Mutating an antibody Fv against ketohydroxyglutarate aldolase

The target was ketohydroxyglutarate aldolase from Actinomycetes, possibly a single domain of it.

Target sequence (residues written without a prefix): MTEPVTVTVDDDGLARLPEVVAALEAAGMRVERVLAAIGAVTGTAAPDAIGDLRAVAGVDGVEPASAPFRLPPPDSDVQ

Starting Fv (heavy chain H: and light chain L:, each numbered sequentially): VH: QVKLVQSGAEVKKPGASVKVSCKASGYNFLLEKVAWVRQAPGQGLEWIGEILPVTGSANYAQKFQGRATMTADTSTSTVYMELSSLRSEDTAVYYCARDHNERPAFDVWGQGTTVTVSS VL: DIQMTQSPSSLSASVGDRVTITCQASQDLGGDLNWYQQKPGKAPKLLIYYADTLQSGVPSRFSGSGSGTDYTFTISSLQPEDIATYYCQQSSDFTWTFGGGTKVEIK

Predicted starting complex, target first:
């Protein structure tokens, strides 16, 4: 049984984000979105995979997600 | 400049398969999903599925599950969509589009590939 | 799958008219709804995402509004170049459903 999770990535992980994402999938996460601007990866995983996800190099944290995460509207960004 | 360029038109007989390519440039191909959408003559837009190139993981609309297969070649920044067991109802223009991660919408589209299925 | 009901299926209006198109979803989208314009023979073009946010380079006469299950797309003053079919699309779940489209013509 899988549940929504949000993975946060540290600065080292941001520098090599495709490798971190591939490693998360290998550790049992089904990756849905890669939110590079905020250093987050969202998807689903079984509860017993959470520890393995936390062990991936470049991962800062793994949290259950209660709602889809969205970036702010572009009107807060110049042009 | 973000750009998606698709392979050329195809004519197929019922029962055959077709494989359409979509080459991406101007963005991080690995991290943004590529969606496939088709449009039969005079009809609306129909989502087929999408793939995340870095993982190769794809989601398909239920209607296409078992007939559509998406793959990504990371060395050429190219996504493929293969549709099997073709029938005349599969005659359509097939589009690829970038599904933008941070602002989920299909913000860049390929030019379309016409697939004609006729006996 | 989330069902999207778009209306009207077609409309005819004069240059300068206000045009309104609606989409109704079978469940709450939380504002996760996009609008596209498609001109004959061309790929669709994103106009609006998150229900009300204009894509870069889109003229300000285009706008979107709504929440929950009911969404509205408006052209404040129809121009000749706005002849197209317009589609809504939910972005709330993994199934990415489009509305049936609204063909807009100049009378």

All structures were computed, and the effect of each mutation was judged from a model's assessment of the interface rather than measured.

The first trial combined H:L31V and H:S57W, and predicted binding was greatly reduced. In the starting design, H:Leu31 of CDR-H1 rested against the target's Leu17, Pro18 and Val34, while H:Ser57 of CDR-H2 hydrogen bonded to Glu25. The model could not place the variant reliably. Valine may have been too short or tryptophan too bulky, but the pair could not be separated.

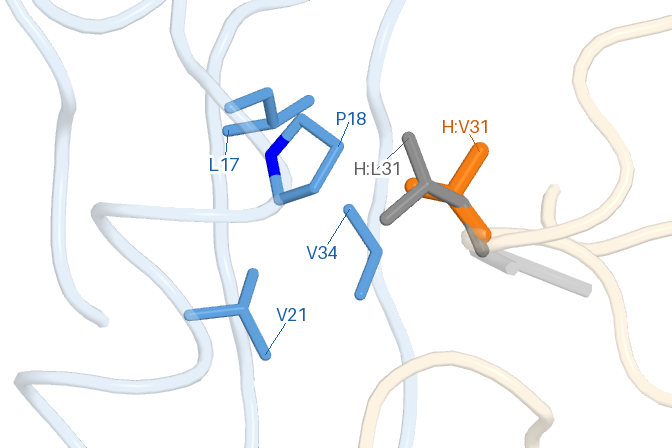
H:L31V beside the target's Leu17, Pro18, Val21 and Val34, with the old side chain gray, the new one orange and target residues blue. Throughout, dashed lines are the polar contacts of just the one model drawn; the text goes by what most predictions agree on, which may be fewer bonds.

With L:S91D, in CDR-L3, predicted binding was essentially unchanged. The serine had made no consistent contact, whereas the aspartate formed a salt bridge with Arg70 and a hydrogen bond to it through its own backbone. A new charge pair can be offset by the cost of shedding water, which may have happened here. The starting design was kept.

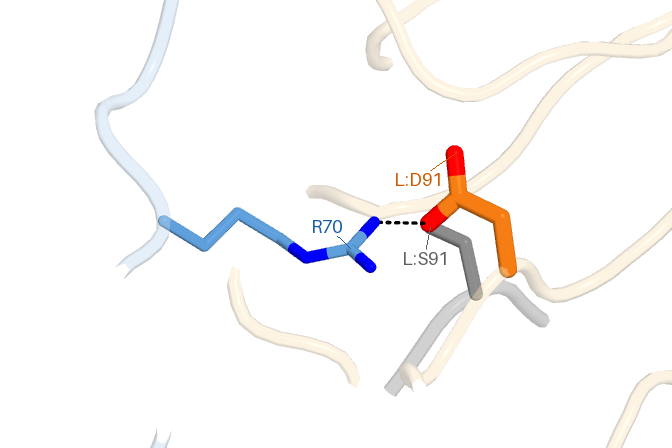
L:S91D with the target's Arg70.

The third trial, H:L31I, left expected affinity about where it was and was not adopted. Isoleucine still lay against Pro18 and Val34 but no longer reached Leu17. This nonpolar patch apparently accepted either isomer.

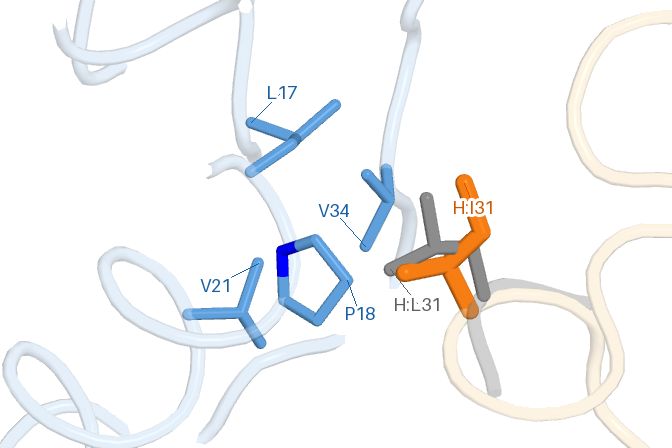
H:L31I with the target's Leu17, Pro18, Val21 and Val34.

H:L52N together with L:Y50N gave a poorer predicted binder. H:Leu52 in CDR-H2 had packed against Val31, but asparagine only grazed Val31 and Glu32. In CDR-L2, the other asparagine lost the contact that L:Tyr50 had made with Arg70. H:Leu31 also slipped from Val34, and H:Lys33 stopped packing against Glu32. Either replacement of a larger side chain with a small polar one could have loosened the fit.

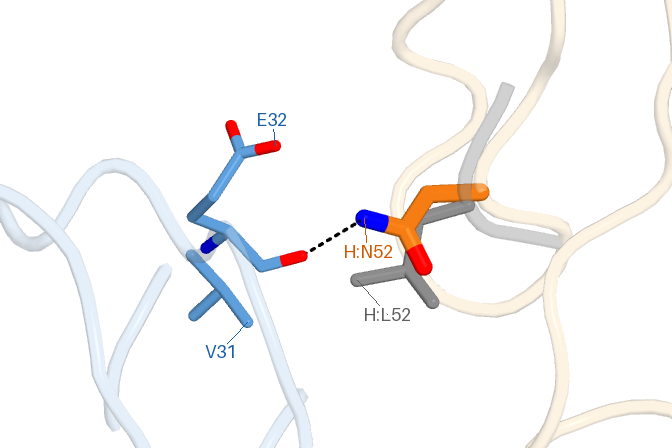
H:L52N with the target's Val31 and Glu32.

Next came H:N101Y and H:P104A, both in CDR-H3, and the variant was far less likely to bind, by the model. H:Asn101 had nestled against Val34 and hydrogen bonded to its backbone, and H:Pro104 had lain against Arg33 and Arg70. No dependable binding arrangement emerged, so neither mutation could be singled out.

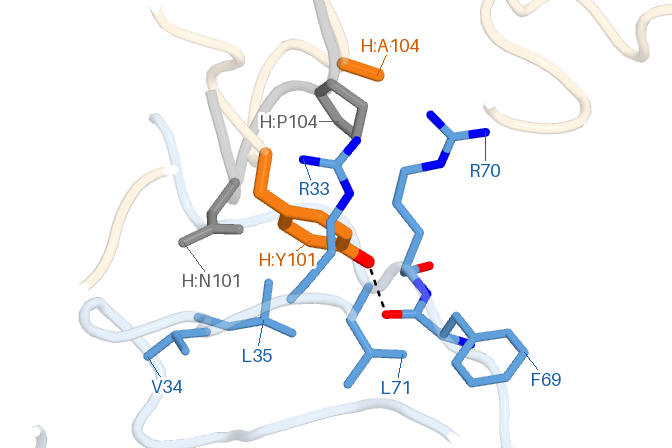
H:N101Y and H:P104A amid the target's Arg33, Val34, Leu35, Phe69, Arg70 and Leu71.

L:S91T was expected to reduce affinity. Neither serine nor threonine touched the target consistently, so the contacts did not explain the loss.

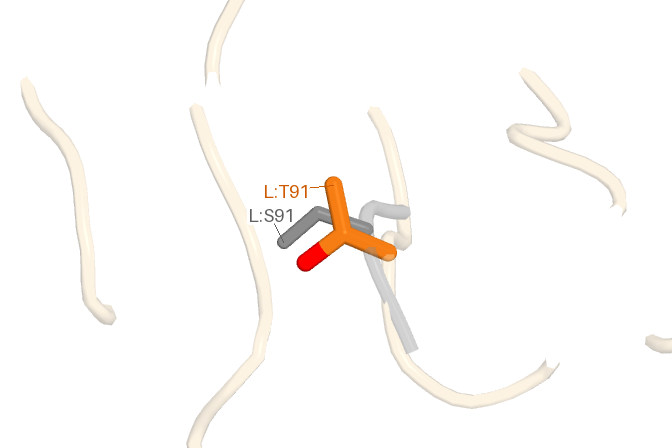
L:S91T, with no target residue near enough to be drawn.

After H:S57H, predicted binding stayed much the same. Histidine kept the serine's hydrogen bond to Glu25 and added both a hydrogen bond and packing with Arg30, while L:Tyr50 left Arg70. The position evidently had room for a larger polar side chain, but the starting design remained the best design so far.

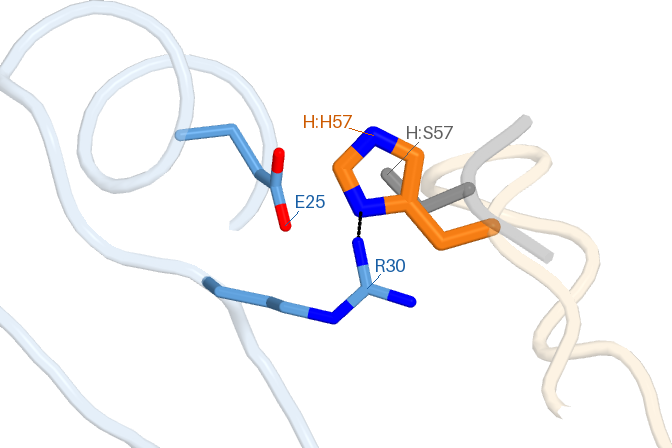
H:S57H with the target's Glu25 and Arg30.

The eighth trial paired H:L31K with H:K33L in CDR-H1, and the result was expected to be a much weaker binder. It put a charge where leucine had met Leu17, Pro18 and Val34. It also removed the lysine that had packed against Glu32, formed a salt bridge with it and hydrogen bonded to its backbone. The model found no convincing complex, and either chemical mismatch might have been responsible.

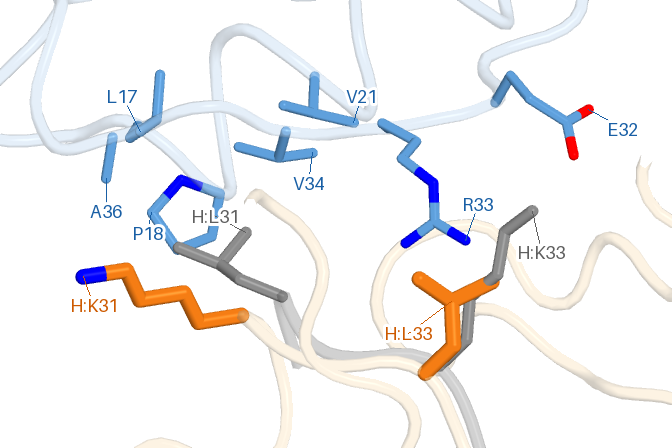
H:K33L and H:L31K laid onto the earlier design's pose, with the target's Leu17, Pro18, Val21, Glu32, Arg33, Val34 and Ala36.

When H:S57R was combined with H:P104S, predicted binding was greatly improved. Arginine turned the serine's hydrogen bond with Glu25 into a salt bridge, reached the backbone of Val31, and packed against Arg30 despite their like charges. H:Ser104 exchanged the proline's packing against Arg33 and Arg70 for a hydrogen bond to Arg33.

CDR-H3 shifted as well: H:Asn101 now packed against Arg33, and H:Asp99 replaced H:His100 in making a backbone hydrogen bond to it. The hydrogen bonds from H:Ala58 to Arg30 and from H:Glu102 to Ala36 disappeared. Both new side chains suited their charged partners, though this trial could not divide the credit. Both were carried forward in the new best design so far.

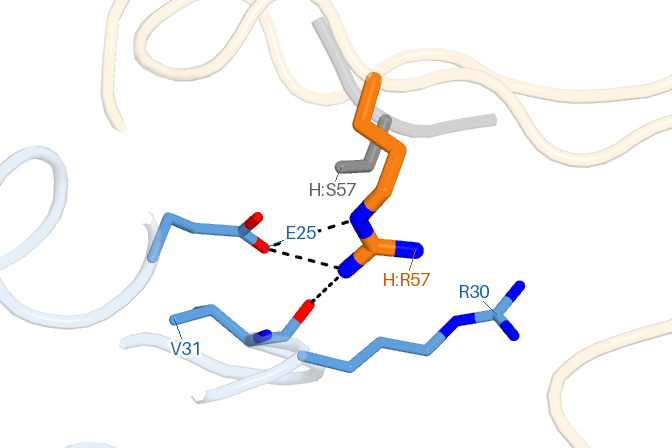
H:S57R with the target's Glu25, Arg30 and Val31.

On that background, H:N101Y with L:Y50E made a far poorer predicted binder. H:Asn101 had been touching Arg33 and Val34 and hydrogen bonding to the Val34 backbone, while L:Tyr50 no longer had a stable contact. The variant could not be positioned with any certainty. Tyrosine at H:101 had now appeared in two such variants, suggesting that its ring fitted poorly.

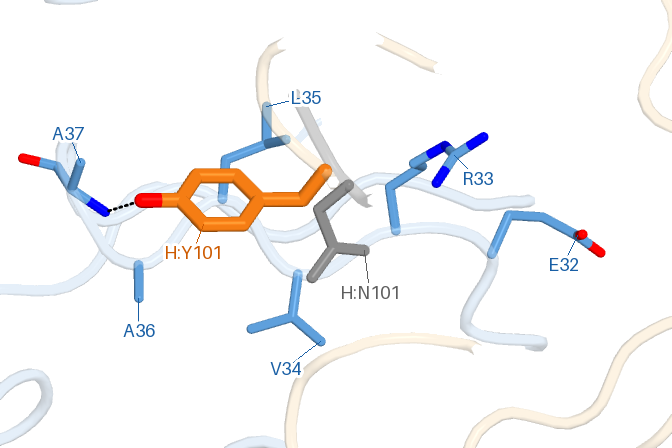
H:N101Y with the target's stretch from Glu32 to Ala37.

H:N101R and L:T53E together were expected to reduce affinity sharply. L:Thr53 in CDR-L2 had no lasting contact to lose, whereas the arginine replaced the asparagine bonded to Val34 and brought a positive charge near Arg33. Crowding or repulsion there was plausible, but the modelled complex was unreliable and the glutamate could not be excluded as a cause.

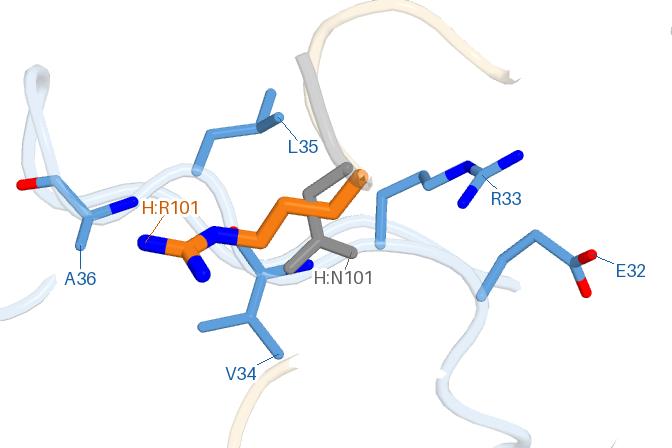
H:N101R laid onto the earlier design's pose, with the target's Glu32, Arg33, Val34, Leu35 and Ala36.

The twelfth trial made H:N101S and the reversion H:S104P, with little change in predicted binding. H:Ser101 only brushed Arg33, Val34 and Leu35, and the proline packed against Arg33 in place of a hydrogen bond. H:Arg57 lost its bond to Val31, but H:His100 regained one to Arg33, and H:Glu102 bonded to the backbone of Ala36 and Ala37. The loop seemed to have another workable arrangement, in which asparagine was dispensable. The pair was not adopted.

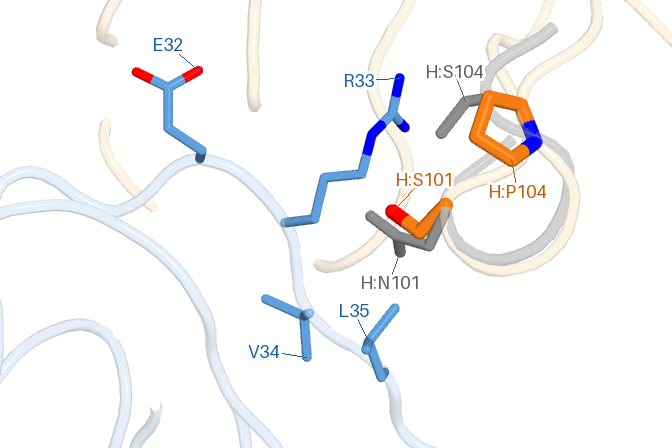
H:N101S and H:S104P with the target's Glu32, Arg33, Val34 and Leu35.

With H:N101D and L:D32I, the design was much less likely to bind, by the model. Aspartate kept the hydrogen bond to the Val34 backbone and the packing against Arg33, but no longer packed against Val34. In CDR-L1, isoleucine reached Arg70, where L:Asp32 had made no persistent contact in the best design so far. The salt bridges from H:Asp99 to Arg33 and from H:Lys33 to Glu32 both broke. An extra negative charge near H:Asp99 may have disturbed this network, although the isoleucine could also have contributed.

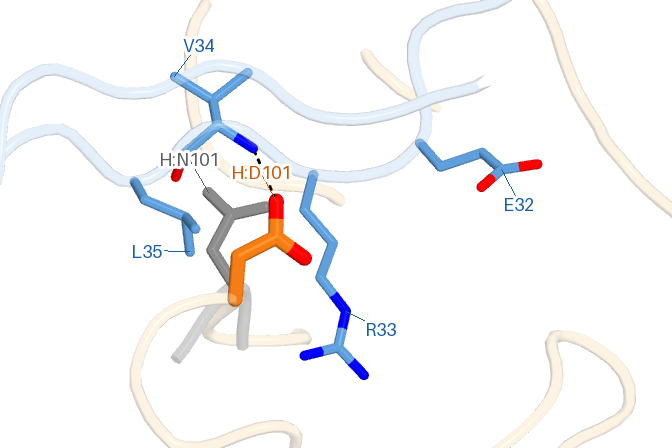
H:N101D with the target's Glu32, Arg33, Val34 and Leu35.

H:L52Y plus H:N101Y greatly reduced predicted binding. Aromatic rings replaced the leucine against Val31 and the asparagine against Arg33 and Val34, and the model settled on no credible complex. This third pairing strengthened the suspicion that H:101 lacked room for tyrosine, without testing it alone.

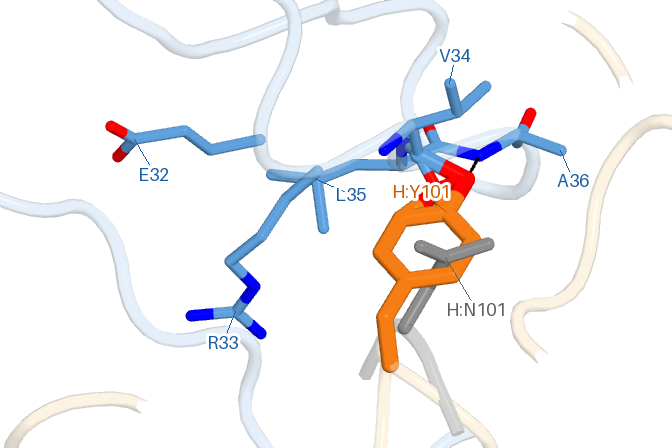
H:N101Y with the target's Glu32, Arg33, Val34, Leu35 and Ala36.

The fifteenth trial, L:S91Y, was expected to enhance affinity. Where serine had made no regular contact, tyrosine packed against Glu32 and hydrogen bonded to it. The gain came even though H:Lys33 lost its salt bridge with Glu32 and H:Arg57 its bond to Val31. Tyrosine probably had the reach that the shorter aspartate and threonine had lacked, although those were tried on the starting design. It joined H:Arg57 and H:Ser104 in the best design so far.

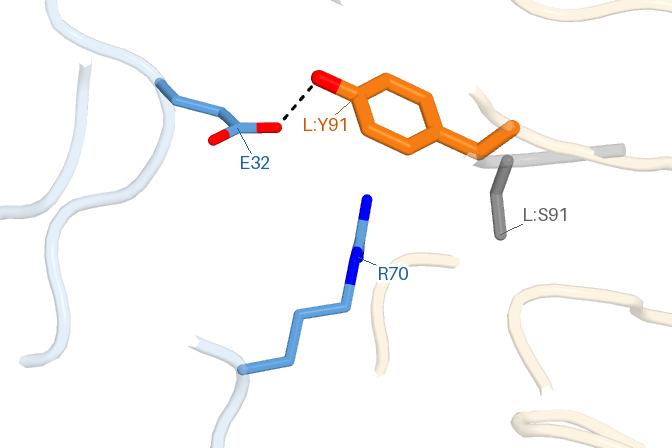
L:S91Y with the target's Glu32 and Arg70.

Made alone on this design, H:S104P was expected to give a much weaker binder. Packing against Arg33 again replaced the hydrogen bond. H:Asn101 lost its bond to the Val34 backbone, H:Leu31 left Val34, and H:Lys33 no longer packed against Glu32, while H:Glu102 gained contacts with Leu35, Ala36 and Ala37. This isolated a benefit of serine in this background. Since proline had been tolerated alongside H:Ser101 and L:Ser91, its cost probably depended on the surrounding residues.

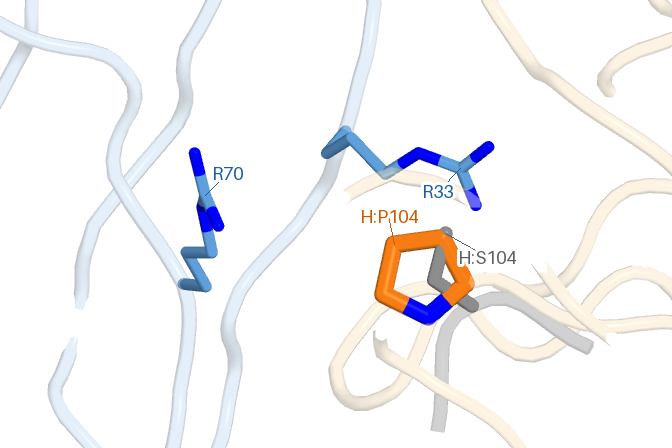
H:S104P with the target's Arg33 and Arg70.

H:L31I was then tried on the best design so far, and predicted binding was practically unchanged. As before, isoleucine held Pro18 and Val34 and gave up Leu17, so that contact appeared dispensable in both backgrounds. Leucine was retained.

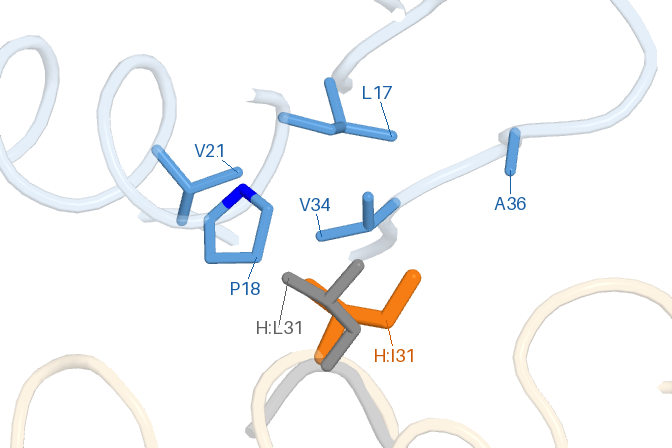
H:L31I with the target's Leu17, Pro18, Val21, Val34 and Ala36.

H:L52F produced a far poorer predicted binder. Phenylalanine kept the leucine's contact with Val31 and extended to Val34, but H:Leu31 lost Val34 and H:Lys33 lost its packing against Glu32. H:Glu102 again picked up Leu35, Ala36 and Ala37. The ring may have displaced its neighbours. Together with the paired asparagine and tyrosine variants, this suggested a site suited to a medium-sized aliphatic side chain.

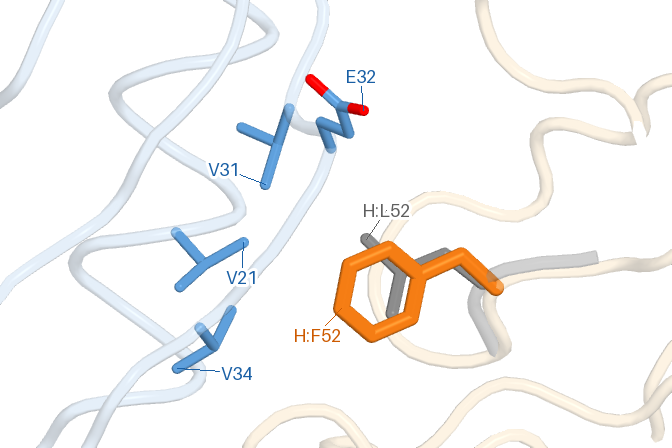
H:L52F with the target's Val21, Val31, Glu32 and Val34.

The best design overall carried H:S57R, H:P104S and L:S91Y. It was a far better predicted binder than the starting design, and its interface was modelled with confidence.

Final sequence: VH: QVKLVQSGAEVKKPGASVKVSCKASGYNFLLEKVAWVRQAPGQGLEWIGEILPVTGRANYAQKFQGRATMTADTSTSTVYMELSSLRSEDTAVYYCARDHNERSAFDVWGQGTTVTVSS VL: DIQMTQSPSSLSASVGDRVTITCQASQDLGGDLNWYQQKPGKAPKLLIYYADTLQSGVPSRFSGSGSGTDYTFTISSLQPEDIATYYCQQYSDFTWTFGGGTKVEIK

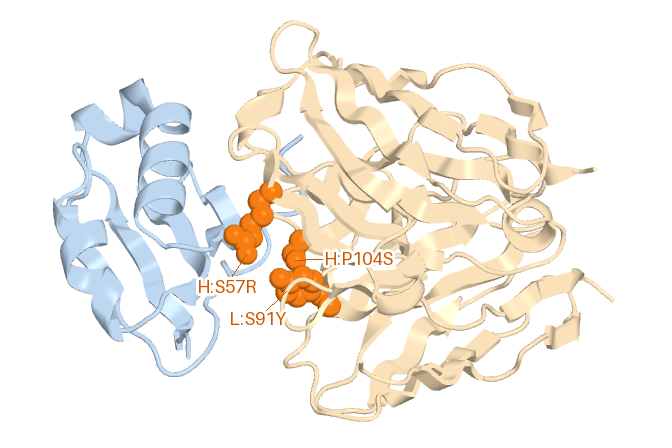
The whole final complex, with the target pale blue, the binder pale orange and the side chains that differ from the start as orange spheres.

For this target, the predictions favor nonpolar side chains over the patch formed by Leu17, Pro18, Val21, Val31 and Val34. H:Leu30, H:Leu31, H:Leu52 and H:Val54 covered it, with leucine or isoleucine acceptable at H:31 and leucine preferred at H:52. The charged residues alongside it were best met by polar partners. H:Arg57 paired with Glu25, although it was never tested alone, and H:Asn59 bonded to Arg30. H:Lys33, L:Tyr91 and L:Phe94 surrounded Glu32, with the tyrosine supplying both reach and a hydrogen bond. H:Asp99 and H:Ser104 held Arg33. At H:101, the model favored a small neutral residue, chiefly asparagine bonded to the Val34 backbone.

The predictions argue against phenylalanine at H:52, threonine at L:91, and proline at H:104 in the final background. Less firmly, because the mutations came in pairs, they disfavor bulky or charged residues at H:101 and reversing the nonpolar and charged roles of H:31 and H:33. New contacts with Arg70 or with Ala36 and Ala37 brought no predicted gain, so the model favors preserving the fit along the Arg30 to Val34 strand over adding contacts at its edges.